Interviewer: The target is an immunity protein from the Klebsiella/Raoultella group, possibly one domain of it: MSDIELERFKTMLREESIDDLLTALAYKMPLHRLDPLIIRGRTEHITNSELIESFDRLYKAGILMTGENGQVVKGPKWVEPEFVKTEKYFPHPR

The starting nanobody, numbered sequentially, is: QVQLVETGGGLVQPGGSLRLSCTASGFTSSGAYMTWYRQAPGKQRELVAVISVSTGYTNYTDSVRGRFTISRDNTKNMVYLQMNSLKPEDTAVYYCNVLGGDSWGQGTQVTVSS

The predicted pose of the binder on its target:
């Protein structure tokens, strides 16, 4: 990851809502890795309550679910967050 | 069919300890996330703790962090909540579930009173 990409990733972790971050990342990265990234990545420290309540909320909403191998997968109501759709942080190179 | 049975509640003094148990059946996924919730009289049910059955990842609400420990025994399909340094505000009916689950057991009453 380049220095520019790392800085964009940190900005994403800092500025986007917890719900959107988990929607975008939780099916790609296990929670034991994602939890410390989100906690450390924000200028204002979020509470553990906020993090796990977001995870619970996304499961209840059908946005995330548990796959056959116990991994987090996209749920039937999963919708790509706006910052992903617009490539706000990680524009695709040609 | 998911079935959830909570046990281990009781009356304890402040500073006391209790260990809650959850027998969960009907789950087919080895990596399910299991949770404990609690509901005090007149309040909404709130999340307390979460554990990943496959990785052992745990997390807690801030009000119980450092005092409560969620754990599991996969060989018995059991999840536990060890509650130490209990306070009157921990008084509630405690429920276990899978993350995202909409079926509930009877719960187990925990009462912390001097």
């Amino acid at each position: 990851m380049s220095d520019i990409e790392l800085e964009r990733f940190k900005t994403m972790l800092r500025e986007e809502s917890i719900d959107d971050l988990l929607t975008a990342l939780a099916y790609k990265m296990p929670l034991h890795r994602l939890d410390p990234l989100i906690i450390r990545g924000r200028t204002e420290h979020i509470t553990n309550s906020e993090l796990i309540e977001s995870f619970d909320r996304l499961y209840k909403a059908g946005i995330l679910m548990t796959g056959e191998n116990g991994q987090v997968v996209k749920g039937p109501k999963w919708v790509e967050p706006e910052f992903v759709k617009t490539e706000k942080y990680f524009p695709h190179p040609r | 069919q998911v079935q959830l049975v909570e046990t281990g509640g009781g009356l304890v003094q402040p500073g006391g300890s209790l260990r809650l148990s959850c027998t969960a059946s009907g789950f087919t996924s080895s990596g399910a996330y299991m949770t404990w919730y609690r509901q005090a009289p007149g309040k909404q049910r709130e999340l307390v703790a979460v554990i990943s059955v496959s990785t052992g990842y745990t997390n807690y609400t801030d009000s119980v962090r450092g005092r409560f420990t969620i754990s599991r025994d996969n060989t018995k399909n059991m999840v536990y909540l060890q509650m130490n340094s209990l306070k009157p505000e921990d008084t509630a009916v405690y429920y276990c579930n899978v993350l995202g689950g909409d079926s509930w057991g009877q719960g187990t009453q925990v009462t912390v009173s001097s």

Designer: Every structure and binding outcome here is computed, not measured.

Interviewer: Is the target predicted to be bound less tightly after the binder mutations G to Y at position 31, Y to R at 33 and G to L at 100?

Designer: Yes, far less tightly, with no reliable placement. In the starting design, our baseline, CDR1's Y33 rests against the target's L31, F55 and V72. Arginine may suit that greasy patch poorly, but enlarging either glycine could also hurt.

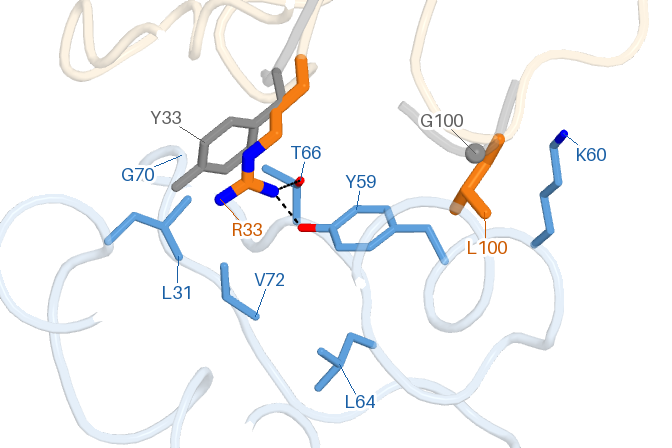
Y to R at 33 and G to L at 100 near target L31, Y59 and V72, with old side chains gray, new ones orange and target residues blue. Throughout, dashed lines are the polar contacts of just the one model drawn; the description keeps to bonds found in a majority of the models.

Interviewer: Do S to E at 29, Y to F at 33 and L to I at 99 improve predicted binding?

Designer: No, they're roughly neutral. F33 keeps the target's F55 and V72 but loses L31. In CDR3, I99 meets target F55, D56 and Y59, as leucine does, while E29 only grazes the target. The baseline stays.

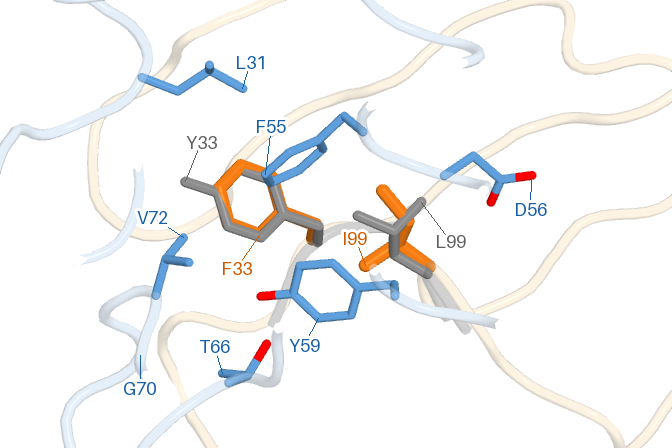
Y to F at 33 and L to I at 99 beside target L31, F55, Y59 and V72.

Interviewer: Is S to E at 52 bad news for predicted binding?

Designer: Neither good nor bad. This CDR2 serine has no stable contact, whereas glutamate hydrogen-bonds to the target's H32 and L31 backbone. The binder's D62 loses some contact with target N48 and S49, perhaps offsetting that. It isn't adopted.

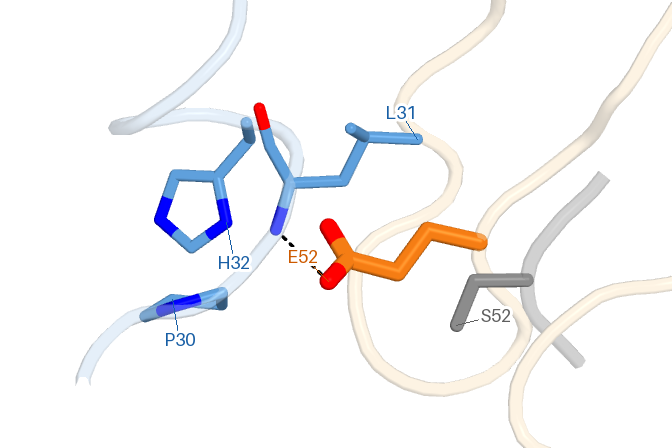
S to E at 52 beside target P30, L31 and H32.

Interviewer: Does the variant with G to S at 31 and Y to F at 57 show enhanced predicted affinity?

Designer: No, greatly diminished, and the docking is uncertain. CDR2's Y57 lies against target L31, H32 and D35 and hydrogen-bonds to D35. Phenylalanine lacks the hydroxyl for that bond, though S31 may share the blame.

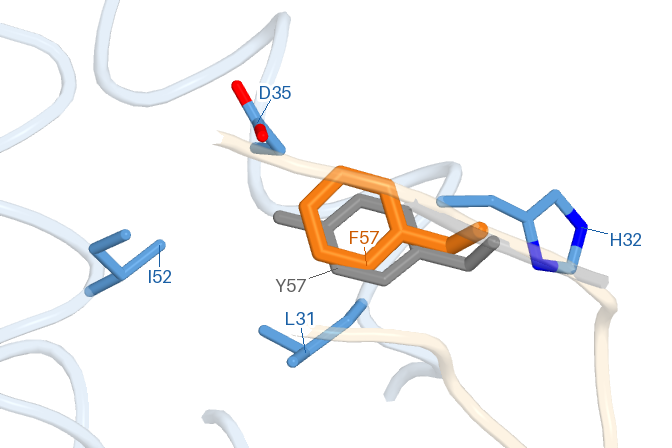
Y to F at 57, overlaid on the baseline pose, near target L31, H32 and D35.

Interviewer: Should binding loosen after G to L at 31, Y to N at 57 and L to I at 99?

Designer: Yes, greatly, and the model finds no dependable pose. I99 was tolerated earlier, so suspicion falls on losing the ring at 57 or adding bulk at 31, near target T66 and G70.

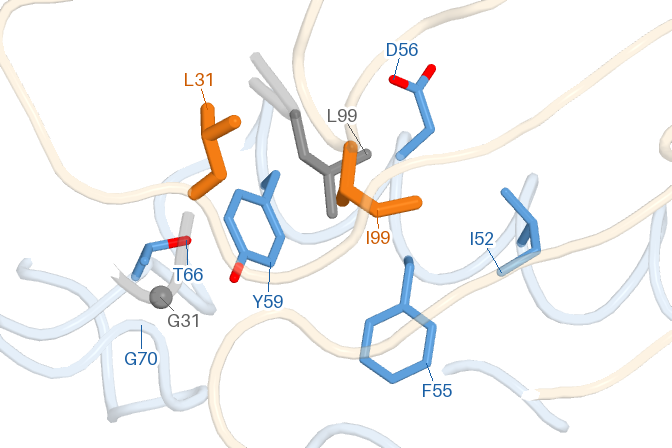
L to I at 99 and G to L at 31 near target F55, Y59, T66 and G70.

Interviewer: Do S to A at 29, Y to N at 33 and G to P at 100 help in the model?

Designer: No, binding is predicted to be far worse, without a trustworthy complex. Asparagine is small and polar for the target's L31, F55 and V72 patch, and proline could distort CDR3. Their effects can't be separated.

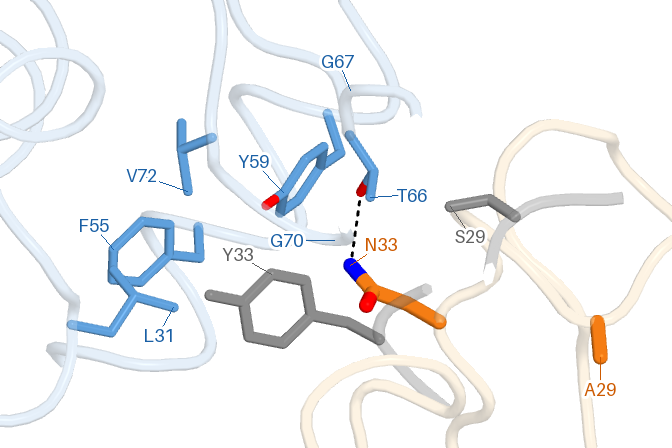
Y to N at 33 and S to A at 29 near target L31, F55, T66 and V72.

Interviewer: Is Y to I at 57 alone expected to harm binding?

Designer: Yes, severely, and the pose becomes unreliable. This isolates the tyrosine. Isoleucine is hydrophobic, but offers neither a flat ring for target L31 and H32 nor a hydrogen bond to D35, so greasiness alone seems insufficient.

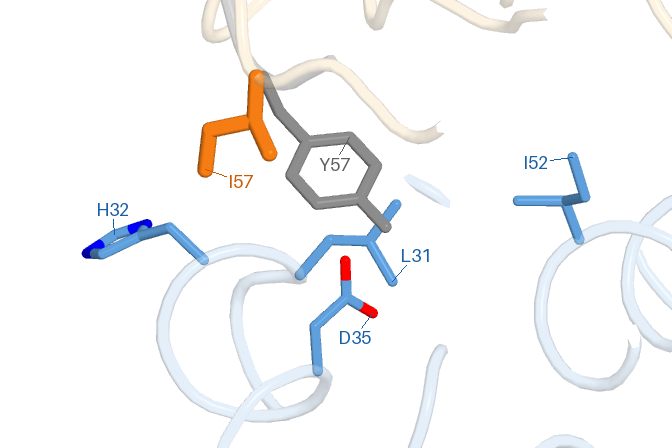
Y to I at 57 near target L31, H32 and D35.

Interviewer: Do G to N at 31, S to E at 52 and T to S at 58 enhance predicted affinity?

Designer: Yes, and this becomes the baseline. E52 again bonds to the target's H32 and L31 backbone, now also resting against H32, and the binder's Y33 bonds to that backbone too. Yet E52 alone was neutral, N31 only brushes target G70, and S58 has no lasting contact. The contacts don't explain why the combination works.

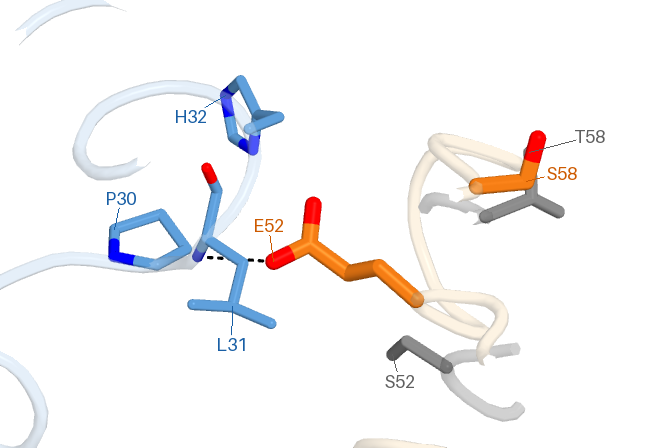
S to E at 52 and T to S at 58, with target P30, L31 and H32.

Interviewer: Is the modelled grip weaker after E to Q at 52 and S back to T at 58?

Designer: Yes, much weaker. Q52 bonds to the target's G70 backbone instead of H32 and L31, and the binder's Y33 loses its bond to L31. Glutamate's carboxylate may suit the histidine better than an amide does, although the reversal at 58 could contribute.

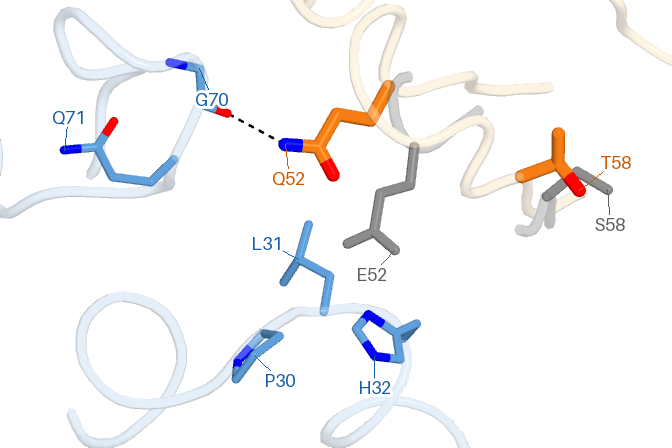
E to Q at 52 and S to T at 58, with target L31, H32 and G70.

Interviewer: Do S to N at 30 and V to R at 50 improve predicted binding?

Designer: Yes, and both enter the baseline. CDR2's V50 touches only target I52. Arginine extends along L31, I52 and F55 and forms a salt bridge with D35, while the binder's N59 gives up its bond to D35. Position 30 trades a bond to the target's G70 backbone for one to N69's. Arginine's mix of hydrocarbon stem and positive tip seems the likelier cause, but it isn't isolated.

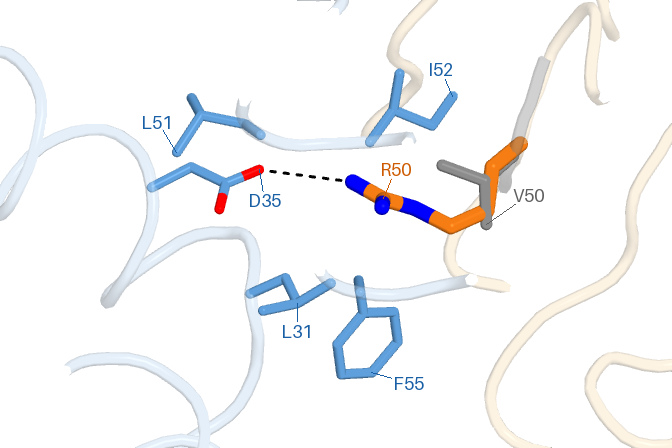
V to R at 50 among target L31, D35, I52 and F55.

Interviewer: Are N to T at 30 and E to L at 52 bad news in the predictions?

Designer: Yes, very bad. The bonds to target N69 and H32 disappear, and neither replacement makes steady contact. The binder's A32 and Y33 also lose bonds to the target's backbone. Leucine presumably can't replace glutamate's polar anchoring, though both mutations remove contacts.

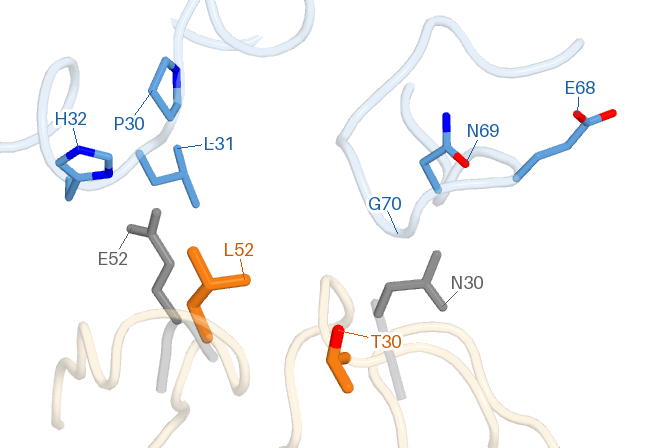
E to L at 52 and N to T at 30 near target H32, N69 and G70.

Interviewer: Does the variant with T to Y at 55 and N to Y at 59 have higher computed affinity?

Designer: No, far lower, with no convincing placement. In the baseline, CDR2's T55 touches target H32, and its N59 touches target N48. Either ring might crowd a spot that a small residue already fills.

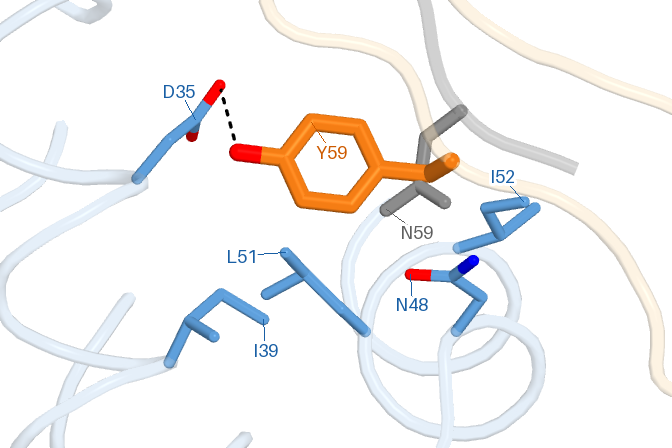
N to Y at 59 near target D35, N48 and I52.

Interviewer: Is the target expected to be held less tightly after L to I at 99 by itself?

Designer: No, more tightly, so it joins the baseline. Isoleucine keeps target F55 and Y59 and regains D56, which leucine no longer touches in this background, although a backbone bond to T66 goes. Its branching may fit better here. The earlier neutral result involved a different baseline and other mutations.

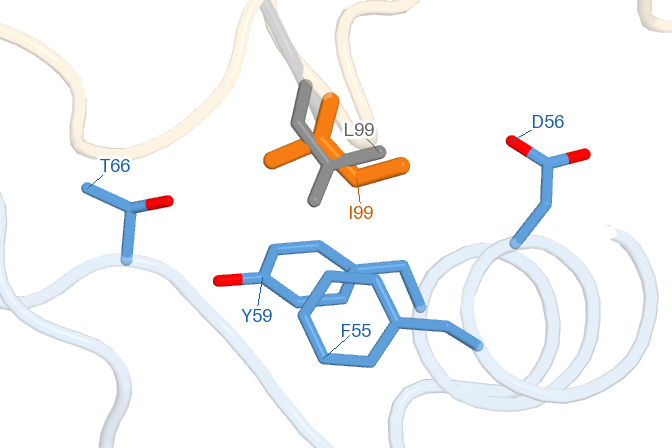
L to I at 99 beside target F55, D56, Y59 and T66.

Interviewer: Do N to I at 30 and Y to R at 57 improve modelled binding?

Designer: No, they make it far worse, leaving the pose unresolved. Arginine might seem a partner for target D35, but the binder's R50 already pairs with it, and the tyrosine ring is lost. N30 only skims the target by now, so I suspect 57 more.

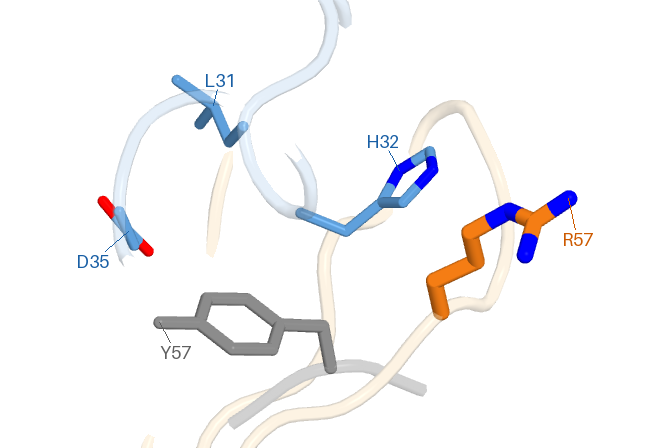
Y to R at 57 near target L31, H32 and D35.

Interviewer: Is I to K at 99 predicted to hurt?

Designer: Yes, badly. Lysine loses target F55 and D56 and only grazes Y59 and T66. No salt bridge forms with D56, so this spot appears to want hydrophobic packing despite the nearby acid.

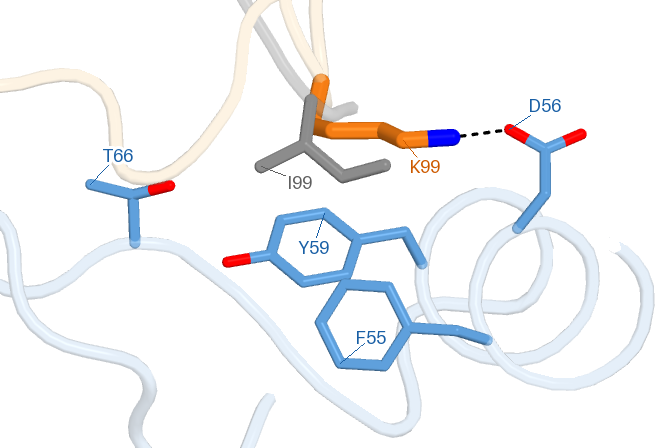
I to K at 99 near target F55, D56, Y59 and T66.

Interviewer: Do S to T at 29, Y to W at 57 and I to Y at 99 enhance expected affinity?

Designer: No, it's diminished. T29 stays out of contact, and both rings keep their predecessors' neighbors, but W57 lacks the hydrogen bond to target D35. The binder's R50 also loses target L31 and F55, perhaps displaced by the added bulk.

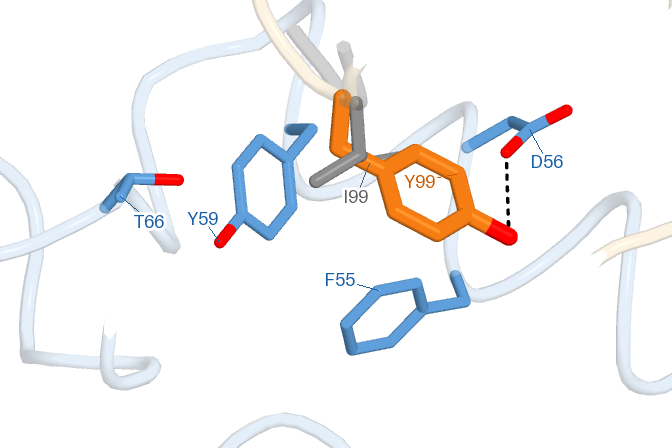
I to Y at 99 beside target F55, D56 and Y59.

Interviewer: Is predicted binding looser after Y to K at 33, Y to L at 57 and I to N at 99?

Designer: Yes, far looser, with no credible docking. Both tyrosines around target L31 go, along with the hydrophobic side chain against F55 and Y59. Any of these losses might suffice.

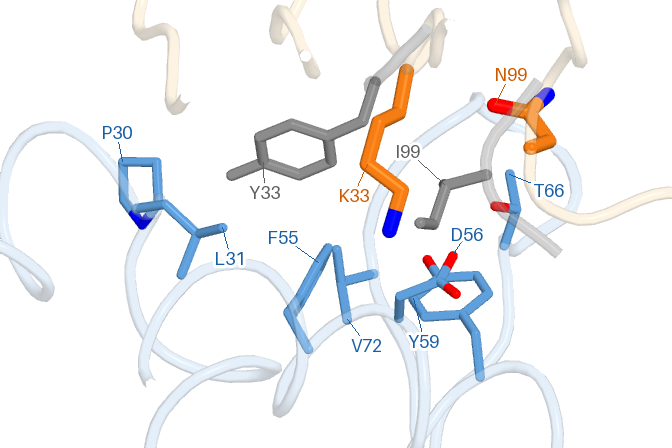
Y to K at 33 and I to N at 99, overlaid on the baseline pose, near target L31, F55 and Y59.

Interviewer: Do A to R at 32, R to L at 50 and I to T at 99 improve computed binding?

Designer: No, it's far worse. L50 keeps only target I52, with no bridge to D35, and T99 keeps only Y59. R32 loses alanine's backbone bond to target G70. With contacts thinning at each site, no single culprit emerges.

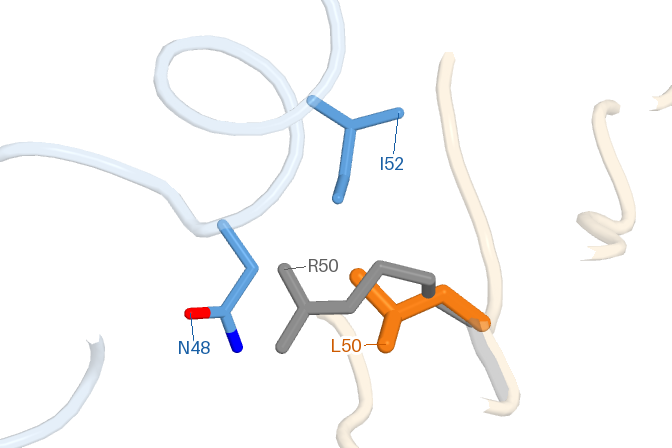
R to L at 50, with the baseline binder laid onto the new pose, near target N48 and I52.

Interviewer: Is T to S at 55 bad news for predicted binding?

Designer: Neither good nor bad. Serine still touches target H32, so threonine's methyl seems dispensable. The binder's E52 regains a bond to the target's L31 backbone without evident benefit, and the baseline stays.

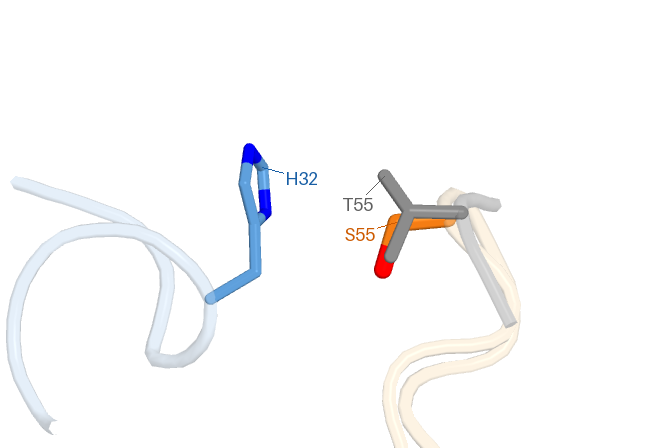
T to S at 55 beside target H32.

Interviewer: Which design is best overall?

Designer: The one carrying N30, N31, R50, E52, S58 and I99. It is predicted to bind far better than the start, with a confidently modelled interface: QVQLVETGGGLVQPGGSLRLSCTASGFTSNNAYMTWYRQAPGKQRELVARIEVSTGYSNYTDSVRGRFTISRDNTKNMVYLQMNSLKPEDTAVYYCNVIGGDSWGQGTQVTVSS

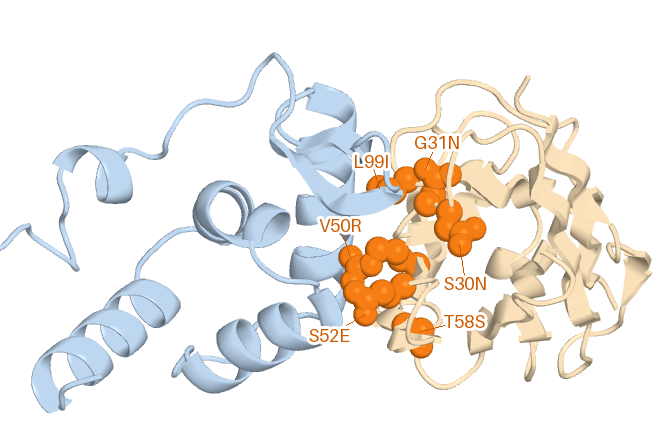
The final complex, with the target pale blue, the binder pale orange and changed side chains as orange spheres.

Interviewer: What does this target want from a binder?

Designer: The predictions favor hydrophobic cover edged with well-placed polar groups. On the binder, that means an aromatic at 33 against target L31, F55 and V72, and isoleucine at 99 against F55 and Y59. They favor tyrosine at 57 and arginine at 50, each combining packing with a polar link to target D35, and glutamate at 52 for H32. The binder's framework, never varied here, also contributes: Y37 bonds to target D56, L47 covers I52, and D62 bonds around T47 to S49.

They argue most clearly against lysine at 99 and isoleucine at 57, and every other replacement of Y57 also belongs to a weaker variant. With less certainty, since the mutations come in groups, they discourage polar or charged residues at 33, removing the charges at 50 and 52, and bulky side chains at 31, 32, 55 and 59.